Designing a minibinder against Pseudomonas aeruginosa shikimate kinase

This site on Pseudomonas aeruginosa shikimate kinase posed a problem of mixed chemistry. Exposed aromatic side chains lay among carboxylates on a helical surface, with arginine-bearing loops nearby, so a binder had to cover nonpolar groups without leaving buried charges unpaired.

Target sequence: MVNLILVGPMGAGKSTIGRLLAKELHLAFKDSDKEIEQRCGANIPWIFDVEGEVGFREREQAMLTELCAADGMVIATGGGAVMRDGNRQVLRAGGRVVYLHASVEHQIARTARDRNRPLLQKPNPGQILRDLMALRDPLYREIADVVVETDERPPRLVVQEILERLRKLPPR

Starting binder, 79 residues: MTDEEKREFFSRRRDELRAEMRRIRERVRQQFGEGDDDDSDIIAARSARREKLFAPYEPIMKRLFALLMAVQEALRALQ

Co-folded model of the target and the binder:
């Protein structure tokens, strides 16, 4: 069984959809961000605090290379993984890629719902997500075998569509 | 030492290292006035400002993180 790789922005449900897919396919589920955290013994914000973005992106590429070298897993990836060309090559070669699309509006709503935290000096989180999506959406589409909409859809229906469309793909 | 004794030793050391790093990180975050974001995309977009605020603590944080990773590797090897 080839790997099933989920790409897409924060709020698209990569972990939720990924776990359901893994259950339906009787495969292991891995989240590359959680695997990085487990390997380091520290959460991603701590990794950024110590090693910056450059350090995190090196660890991300190493982890994706490791996960994609195995077979028969459902792999959820971080939203920014597609920005590095080496990652796009690894993911494309590593299995079938599903882009879970969520509109910027839904990403903003899901990110902004915790309005009770004090944000004394922050860029607008909605503008950050809009800027990121403009850069990343073409890159997600470049590597995707299947693009699936997630806005306002129950996870089970998204999973069913993914499974149906994967069955129709030609063999690798 | 037995494998169980080794796991207990390294787990305690991991907790101590995390506690030390958390204290430094919390102090910097309070000065910054920003709550934690869980999303690496948002963290990445702000990384240059974050690096500047952590710059005075960089040597101690890098040492603590290197030790934490070594302890985590030891625990992983025992599983």
């Amino acid at each position: 069984m080839v790997n099933l790789i989920l790409v897409g922005p924060m709020g698209a449900g990569k972990s939720t959809i990924g776990r359901l897919l893994a259950k339906e396919l009787h495969l292991a589920f891995k989240d590359s961000d959680k695997e990085i955290e487990q390997r380091c013994g520290a959460n991603i914000p701590w990794i950024f605090d110590v090693e910056g973005e450059v350090g995190f992106r090196e660890r991300e590429q190493a982890m994706l290379t490791e996960l994609c070298a195995a077979d028969g897993m459902v792999i959820a990836t971080g939203g920014g993984a597609v920005m590095r060309d080496g990652n796009r090559q690894v993911l494309r070669a590593g299995g079938r890629v599903v882009y879970l699309h969520a509109s910027v509006e839904h990403q903003i709503a899901r990110t902004a719902r915790d309005r009770n935290r004090p944000l004394l000096q922050k860029p607008n989180p909605g503008q950050i997500l809009r800027d990121l999506m403009a850069l990343r959406d073409p890159l997600y589409r470049e590597i995707a075998d299947v693009v699936v909409e997630t806005d306002e859809r129950p996870p089970r229906l998204v999973v069913q569509e993914i499974l149906e469309r994967l069955r129709k793909l030609p063999p690798r | 030492m037995t494998d169980e004794e080794k796991r207990e030793f390294f787990s305690r050391r991991r907790d101590e290292l995390r506690a030390e790093m958390r204290r430094i990180r919390e102090r910097v975050r309070q000065q910054f006035g920003e709550g934690d974001d869980d999303d690496s995309d948002i963290i990445a977009a702000r990384s240059a400002r974050r690096e500047k605020l952590f710059a005075p603590y960089e040597p101690i944080m890098k040492r603590l993180f290197a030790l934490l990773m070594a302890v985590q590797e030891a625990l992983r090897a025992l599983q």

The binder presented two helices and their connecting loop. Helix 1 lay against target Trp46 and Asp49, while helix 2 ran from target Arg136, past Phe48, to Cys40 and Arg39. However plausible they look, all structures and binding effects here were computed, and none was measured. Each variant was made from the best design so far, called the template.

1. After Arg18→Gln + Arg29→Tyr + Glu51→Lys, predicted binding improved slightly, and this variant became the template. On helix 1, binder Gln18 kept the hydrogen bond to the target Gly41 backbone but lost contact with target Trp46. Binder Tyr29 replaced a salt bridge to target Asp49 with a hydrogen bond and close packing, while on helix 2, Lys51 gave up the glutamate's contact with target Gly52. The pose shifted, bringing binder Asp39 to target Arg136 and binder Ser40 to target Phe48 and Arg57. No single edit could be credited.

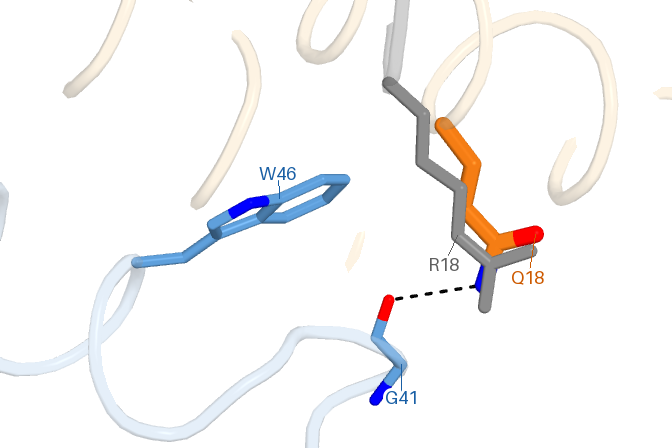
Binder Arg18→Gln with target Gly41 and Trp46, with the old side chain gray, the new one orange and target residues blue. Each close-up shows one of several predicted models, with close polar atoms joined by dashes; only those that persist from model to model count as bonds in the text.

2. Gly33→Asp + Arg46→Asp tended to worsen modelled binding, and the template stood. Both positions had only grazed the target. Now binder Asp33, in the loop, met target Pro118, and binder Asp46, on helix 2, met target Lys122. Elsewhere, binder Ser47 lost its hydrogen bond to target Asp49, and binder Asp41 left target Leu132. Removing glycine may have constrained the loop, but that effect was not isolated.

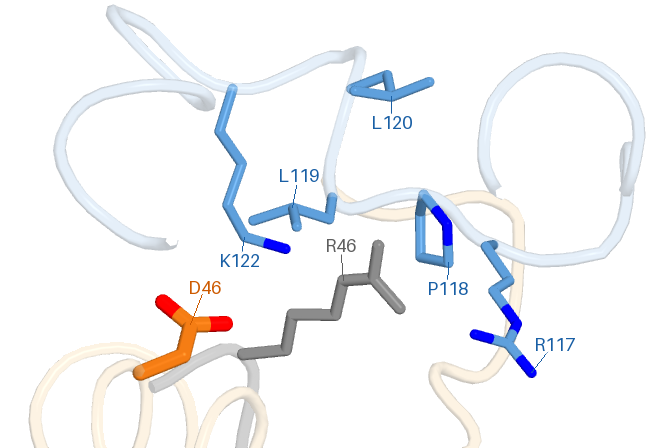
Binder Arg46→Asp with target Arg117, Pro118, Leu119, Leu120 and Lys122.

3. Computed against the template, Tyr29→Arg + Phe54→Tyr came out negative for binding and was dropped. Binder Arg29 did not recover its original salt bridge to target Asp49; in a shifted pose it lay against target Arg115, a like charge. Binder Tyr54, on helix 2, touched target Asp49 as the phenylalanine had. The contacts made position 29 the likelier cause, though binder Ser40 also came away from target Phe48 and Phe56.

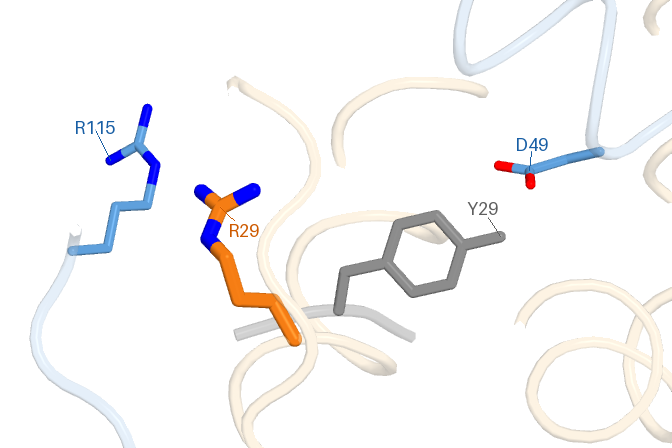
Binder Tyr29→Arg with target Asp49 and Arg115.

4. With Ser40→Trp + Arg50→His, the binder's predicted affinity held about steady, and the template was retained. Near the start of helix 2, binder Ser40 had nestled against target Phe48 and Phe56 and hydrogen-bonded to Arg57. The much larger indole instead met target Met10, Thr111 and Leu119 as the pose moved. Binder His50 merely brushed target Pro118, where the arginine had lacked a stable partner. New nonpolar contact may have roughly repaid what was lost.

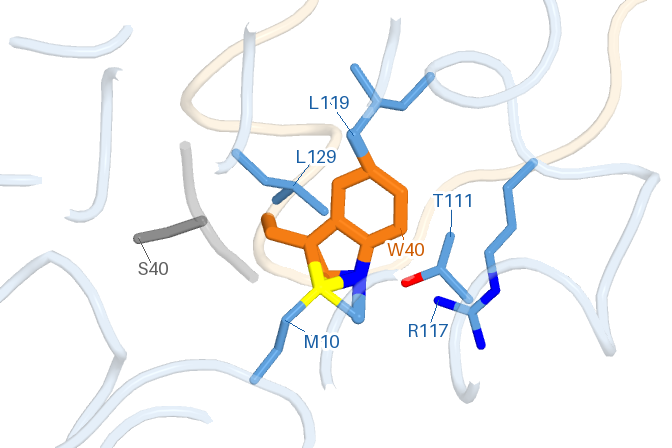
Binder Ser40→Trp, with the old binder laid onto the new pose, beside target Met10, Thr111, Arg117, Leu119 and Leu129.

5. The Tyr29→Ser + Arg76→Glu variant showed poorer predicted binding and was set aside. At the far end of helix 2, binder Glu76 turned a like-charge encounter with target Arg39 into a salt bridge, which looked favorable. The short binder Ser29, however, lost the tyrosine's hold on target Asp49. That loss plausibly outweighed the new ion pair, in keeping with variant 3.

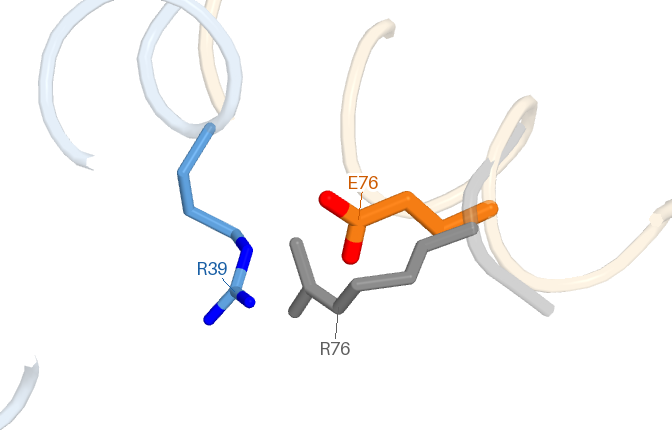
Binder Arg76→Glu with target Arg39.

6. Modelled binding deteriorated after Ile43→Leu + Ser47→Arg, both on helix 2, and neither edit was kept. Binder Leu43 covered target Ile44, Pro45 and Phe48, as isoleucine had. Binder Arg47 exchanged the serine's hydrogen bond to target Asp49 for a salt bridge to target Glu53. The binder shifted, and its Ser40 lost target Phe48 and Arg57, suggesting that the long arginine was accommodated at its neighbors' expense.

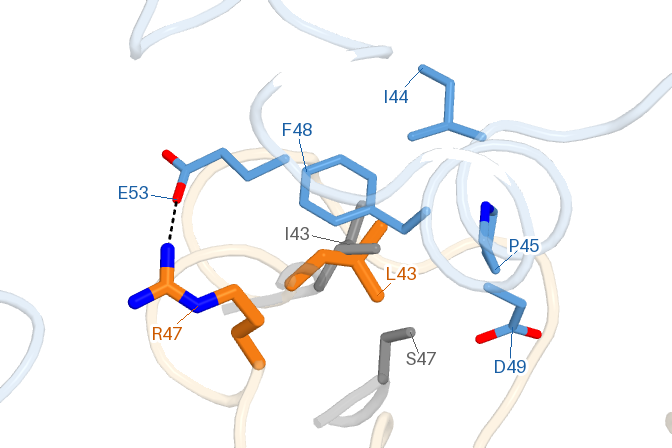
Binder Ile43→Leu + Ser47→Arg with target Ile44, Pro45, Phe48, Asp49 and Glu53.

7. Taken alone, Ile43→Leu tended to leave predicted binding where it was, so the template stayed. The leucine still rested on target Pro45 and Phe48, though it no longer reached target Ile44. This nonpolar patch apparently accepted either branching pattern, which pointed to binder Arg47, alone or in combination, as the liability in variant 6.

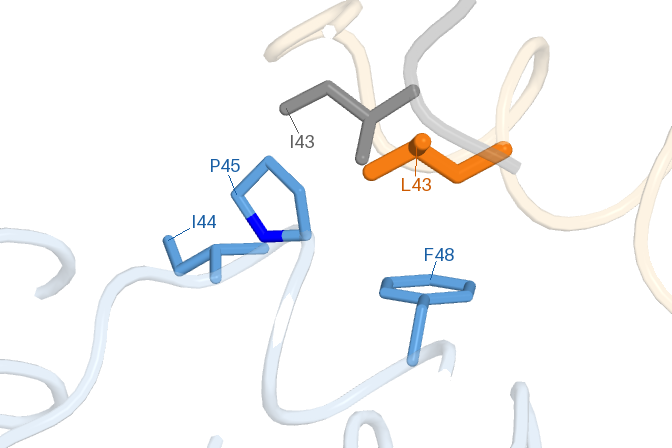
Binder Ile43→Leu with target Ile44, Pro45 and Phe48.

8. For Gln18→Arg + Phe54→Tyr, the computed outcome was slightly positive for binding, giving a new template. Restored binder Arg18 kept the hydrogen bond to the target Gly41 backbone and again lay against target Trp46, an indole well suited to arginine's long chain and flat cation. Binder Tyr54 stayed on target Asp49, and binder Ile42 and Leu68 picked up target Ile128 and Ala42, respectively. Renewed coverage of the indole was a reasonable explanation, although the edits were not separated.

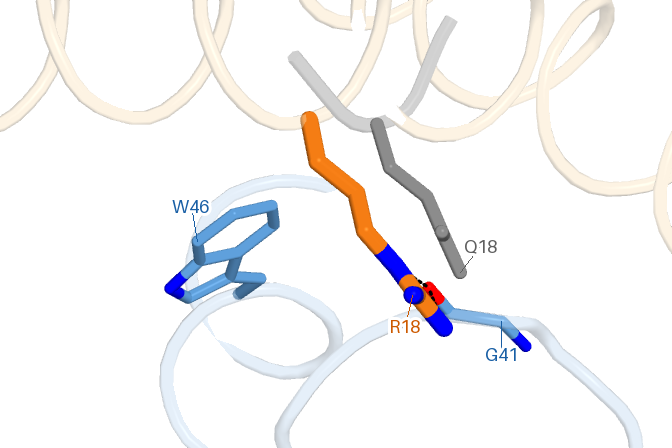
Binder Gln18→Arg with target Gly41 and Trp46.

9. When the binder was modified by Gly33→Tyr + Gln72→Ser, its expected affinity fell, and the variant was discarded. Late in helix 2, binder Gln72 had hydrogen-bonded to the target Gln38 backbone and lain across Cys40 and Gly41; serine scarcely reached them. Binder Tyr33 only skimmed target Trp46, while binder Arg22 lost that ring and binder Tyr29 lost target Asp49. Either the shortened side chain or a disturbed loop could have been responsible.

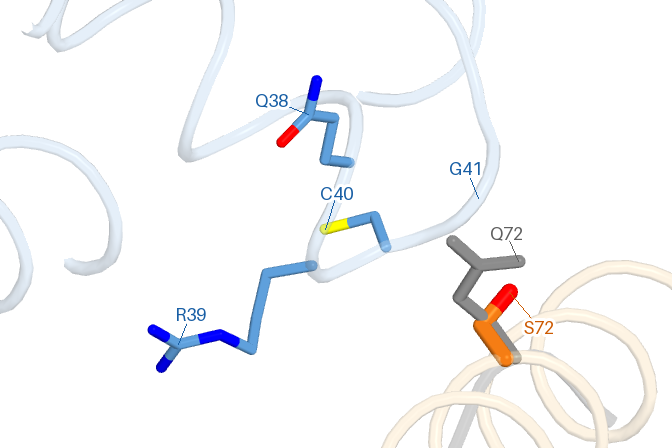
Binder Gln72→Ser with target Gln38, Arg39, Cys40 and Gly41.

10. The Glu34→Tyr variant showed weaker computed binding and was not carried forward. In the loop, binder Glu34 had made a backbone hydrogen bond to target Arg117, whereas tyrosine made only glancing contact with target Asn43. Binder Arg22, Asp39 and Ser40 also lost interactions with target Trp46, Arg136 and Arg57, respectively. Exchanging an acid for an aromatic ring probably rearranged the loop, with costs extending into both helices.

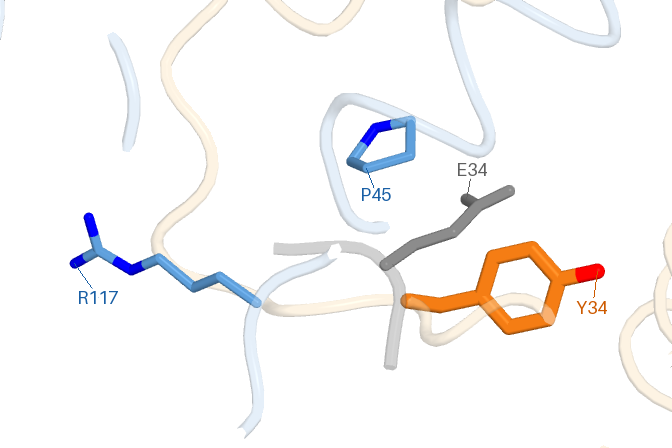
Binder Glu34→Tyr with target Pro45 and Arg117.

11. Predicted binding improved slightly after Phe32→Gln, which entered the template. The binder's loop phenylalanine had hardly touched target Pro118, glutamine found no lasting partner, and no other contacts changed. The contacts therefore did not explain the gain, though a polar side chain may have better suited a position making so little contact.

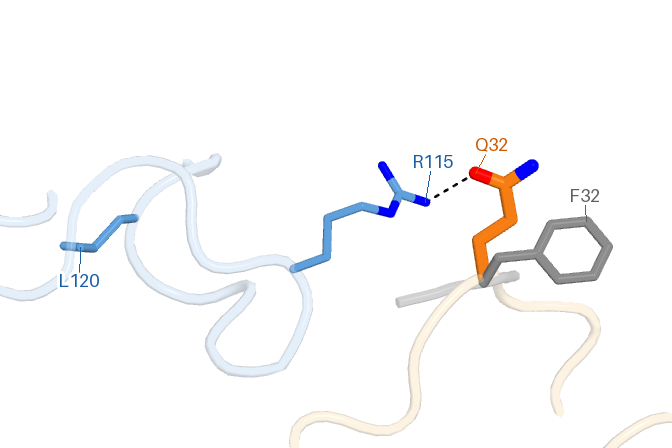
Binder Phe32→Gln with target Arg115 and Leu120.

12. Arg46→Asp + Ala48→Glu, both on helix 2, tended to weaken predicted binding, leaving the template in place. Binder Asp46 settled against target Pro118, which arginine had only brushed, and binder position 48 had no consistent contact before or after. The pose shifted, breaking the salt bridges from binder Asp37 to target Lys34 and binder Asp39 to target Arg136. Extra negative charge near an already acidic binder loop may have encouraged that movement.

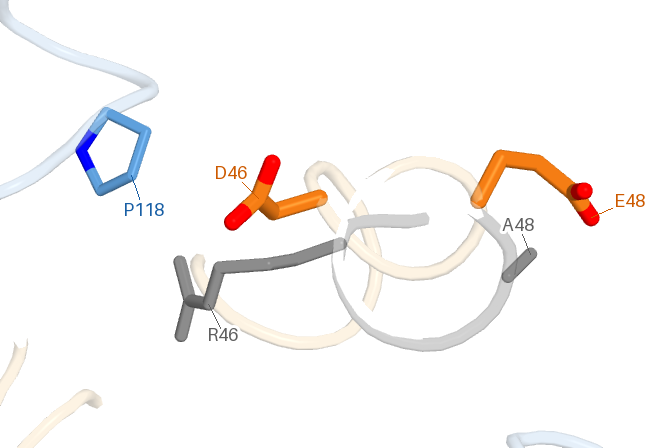
Binder Arg46→Asp + Ala48→Glu with target Pro118.

13. Computed against the template, Asp41→Gln was essentially flat for binding and was not adopted. On helix 2, binder Asp41 had formed salt bridges with target Arg57 and Arg136 but sat close to target Glu53. Glutamine kept contact with target Leu132 and hydrogen-bonded to Arg136. Relief of repulsion may have balanced the lost ion pairs.

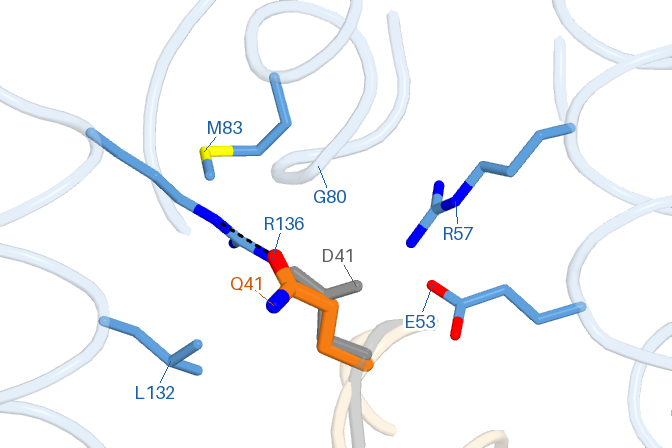
Binder Asp41→Gln with target Glu53, Arg57, Leu132 and Arg136.

14. Through Arg46→Asp + Glu58→Arg, the binder's predicted affinity rose, and this became the template. Midway along helix 2, binder Glu58 had lacked a regular partner; arginine reached the backbone of target Asp49 with a hydrogen bond and brought positive charge to an acidic surface. Binder Asp46 only grazed target Lys122, while binder Asp36 and Asp38 gained bonds to target Trp46 and Arg117, respectively. Since Arg46→Asp had appeared in two poorer variants, binder Arg58 seemed the likelier contributor, but it was never tested alone.

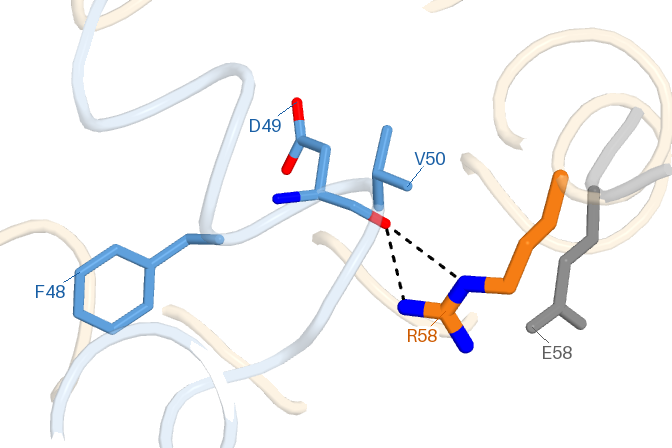
Binder Glu58→Arg with target Phe48, Asp49 and Val50.

15. The Asp37→Tyr + Asp41→Thr + Asp46→Trp variant showed far poorer predicted binding and was rejected. Binder loop residue 37 went from the fringe of target Arg115 to rest on target Pro45. Binder Thr41 replaced the salt bridge to target Arg136 with hydrogen bonds to Arg57 and Arg136, and binder Trp46 met target Pro123. The pose shifted, separating binder Arg22 from target Trp46 and costing binder Tyr29 its packing against target Asp49. Removing three acids while adding two bulky rings may have pulled the binder out of register, but the blame could not be apportioned.

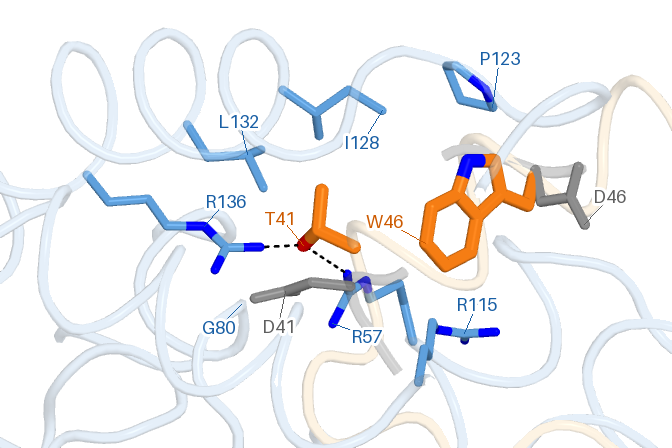
Binder Asp41→Thr + Asp46→Trp with target Arg57, Arg115, Pro123, Leu132 and Arg136.

The best design overall was variant 14, predicted to be far better than the start and modelled with a confident interface. It carried Arg29→Tyr + Phe32→Gln + Arg46→Asp + Glu51→Lys + Phe54→Tyr + Glu58→Arg, with binder position 18 back at arginine.

Final binder: MTDEEKREFFSRRRDELRAEMRRIRERVYQQQGEGDDDDSDIIAADSARRKKLYAPYRPIMKRLFALLMAVQEALRALQ

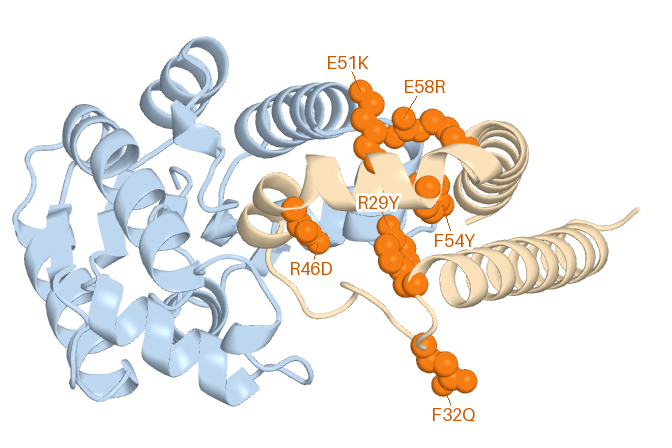
The final complex, with the target pale blue, the binder pale orange and side chains that differ from the start as orange spheres.

The predictions favored a binder that surrounded target Trp46 and Asp49. The long side chains of binder Arg18, Met21, Arg22 and Arg25 covered the indole, while binder Arg25, Tyr29, Arg50, Tyr54 and Arg58 offered the aspartate positive charge, hydrogen bonds and ring packing. Target Phe48 was met by small binder residues at 40 and 44 and an aliphatic one at 43, either isoleucine or leucine. Farther along, nonpolar binder Phe65, Leu68 and Met69, which were never varied, covered the surface around target Cys40 and Gly41, and binder Gln72 had the length to reach the target backbone.

Toward the target's arginines, the predictions favored an acidic, polar binder loop and a hydrogen-bond acceptor at binder position 41, where aspartate and glutamine performed alike. They disfavored tyrosine at binder position 34 and, on the weaker evidence of combined edits, replacing binder Tyr29 or Gly33, shortening Gln72, or adding bulk at 37, 46 or 47. A new salt bridge or local contact generally brought no predicted benefit when the hold on target Trp46, Phe48 or Asp49 loosened with it.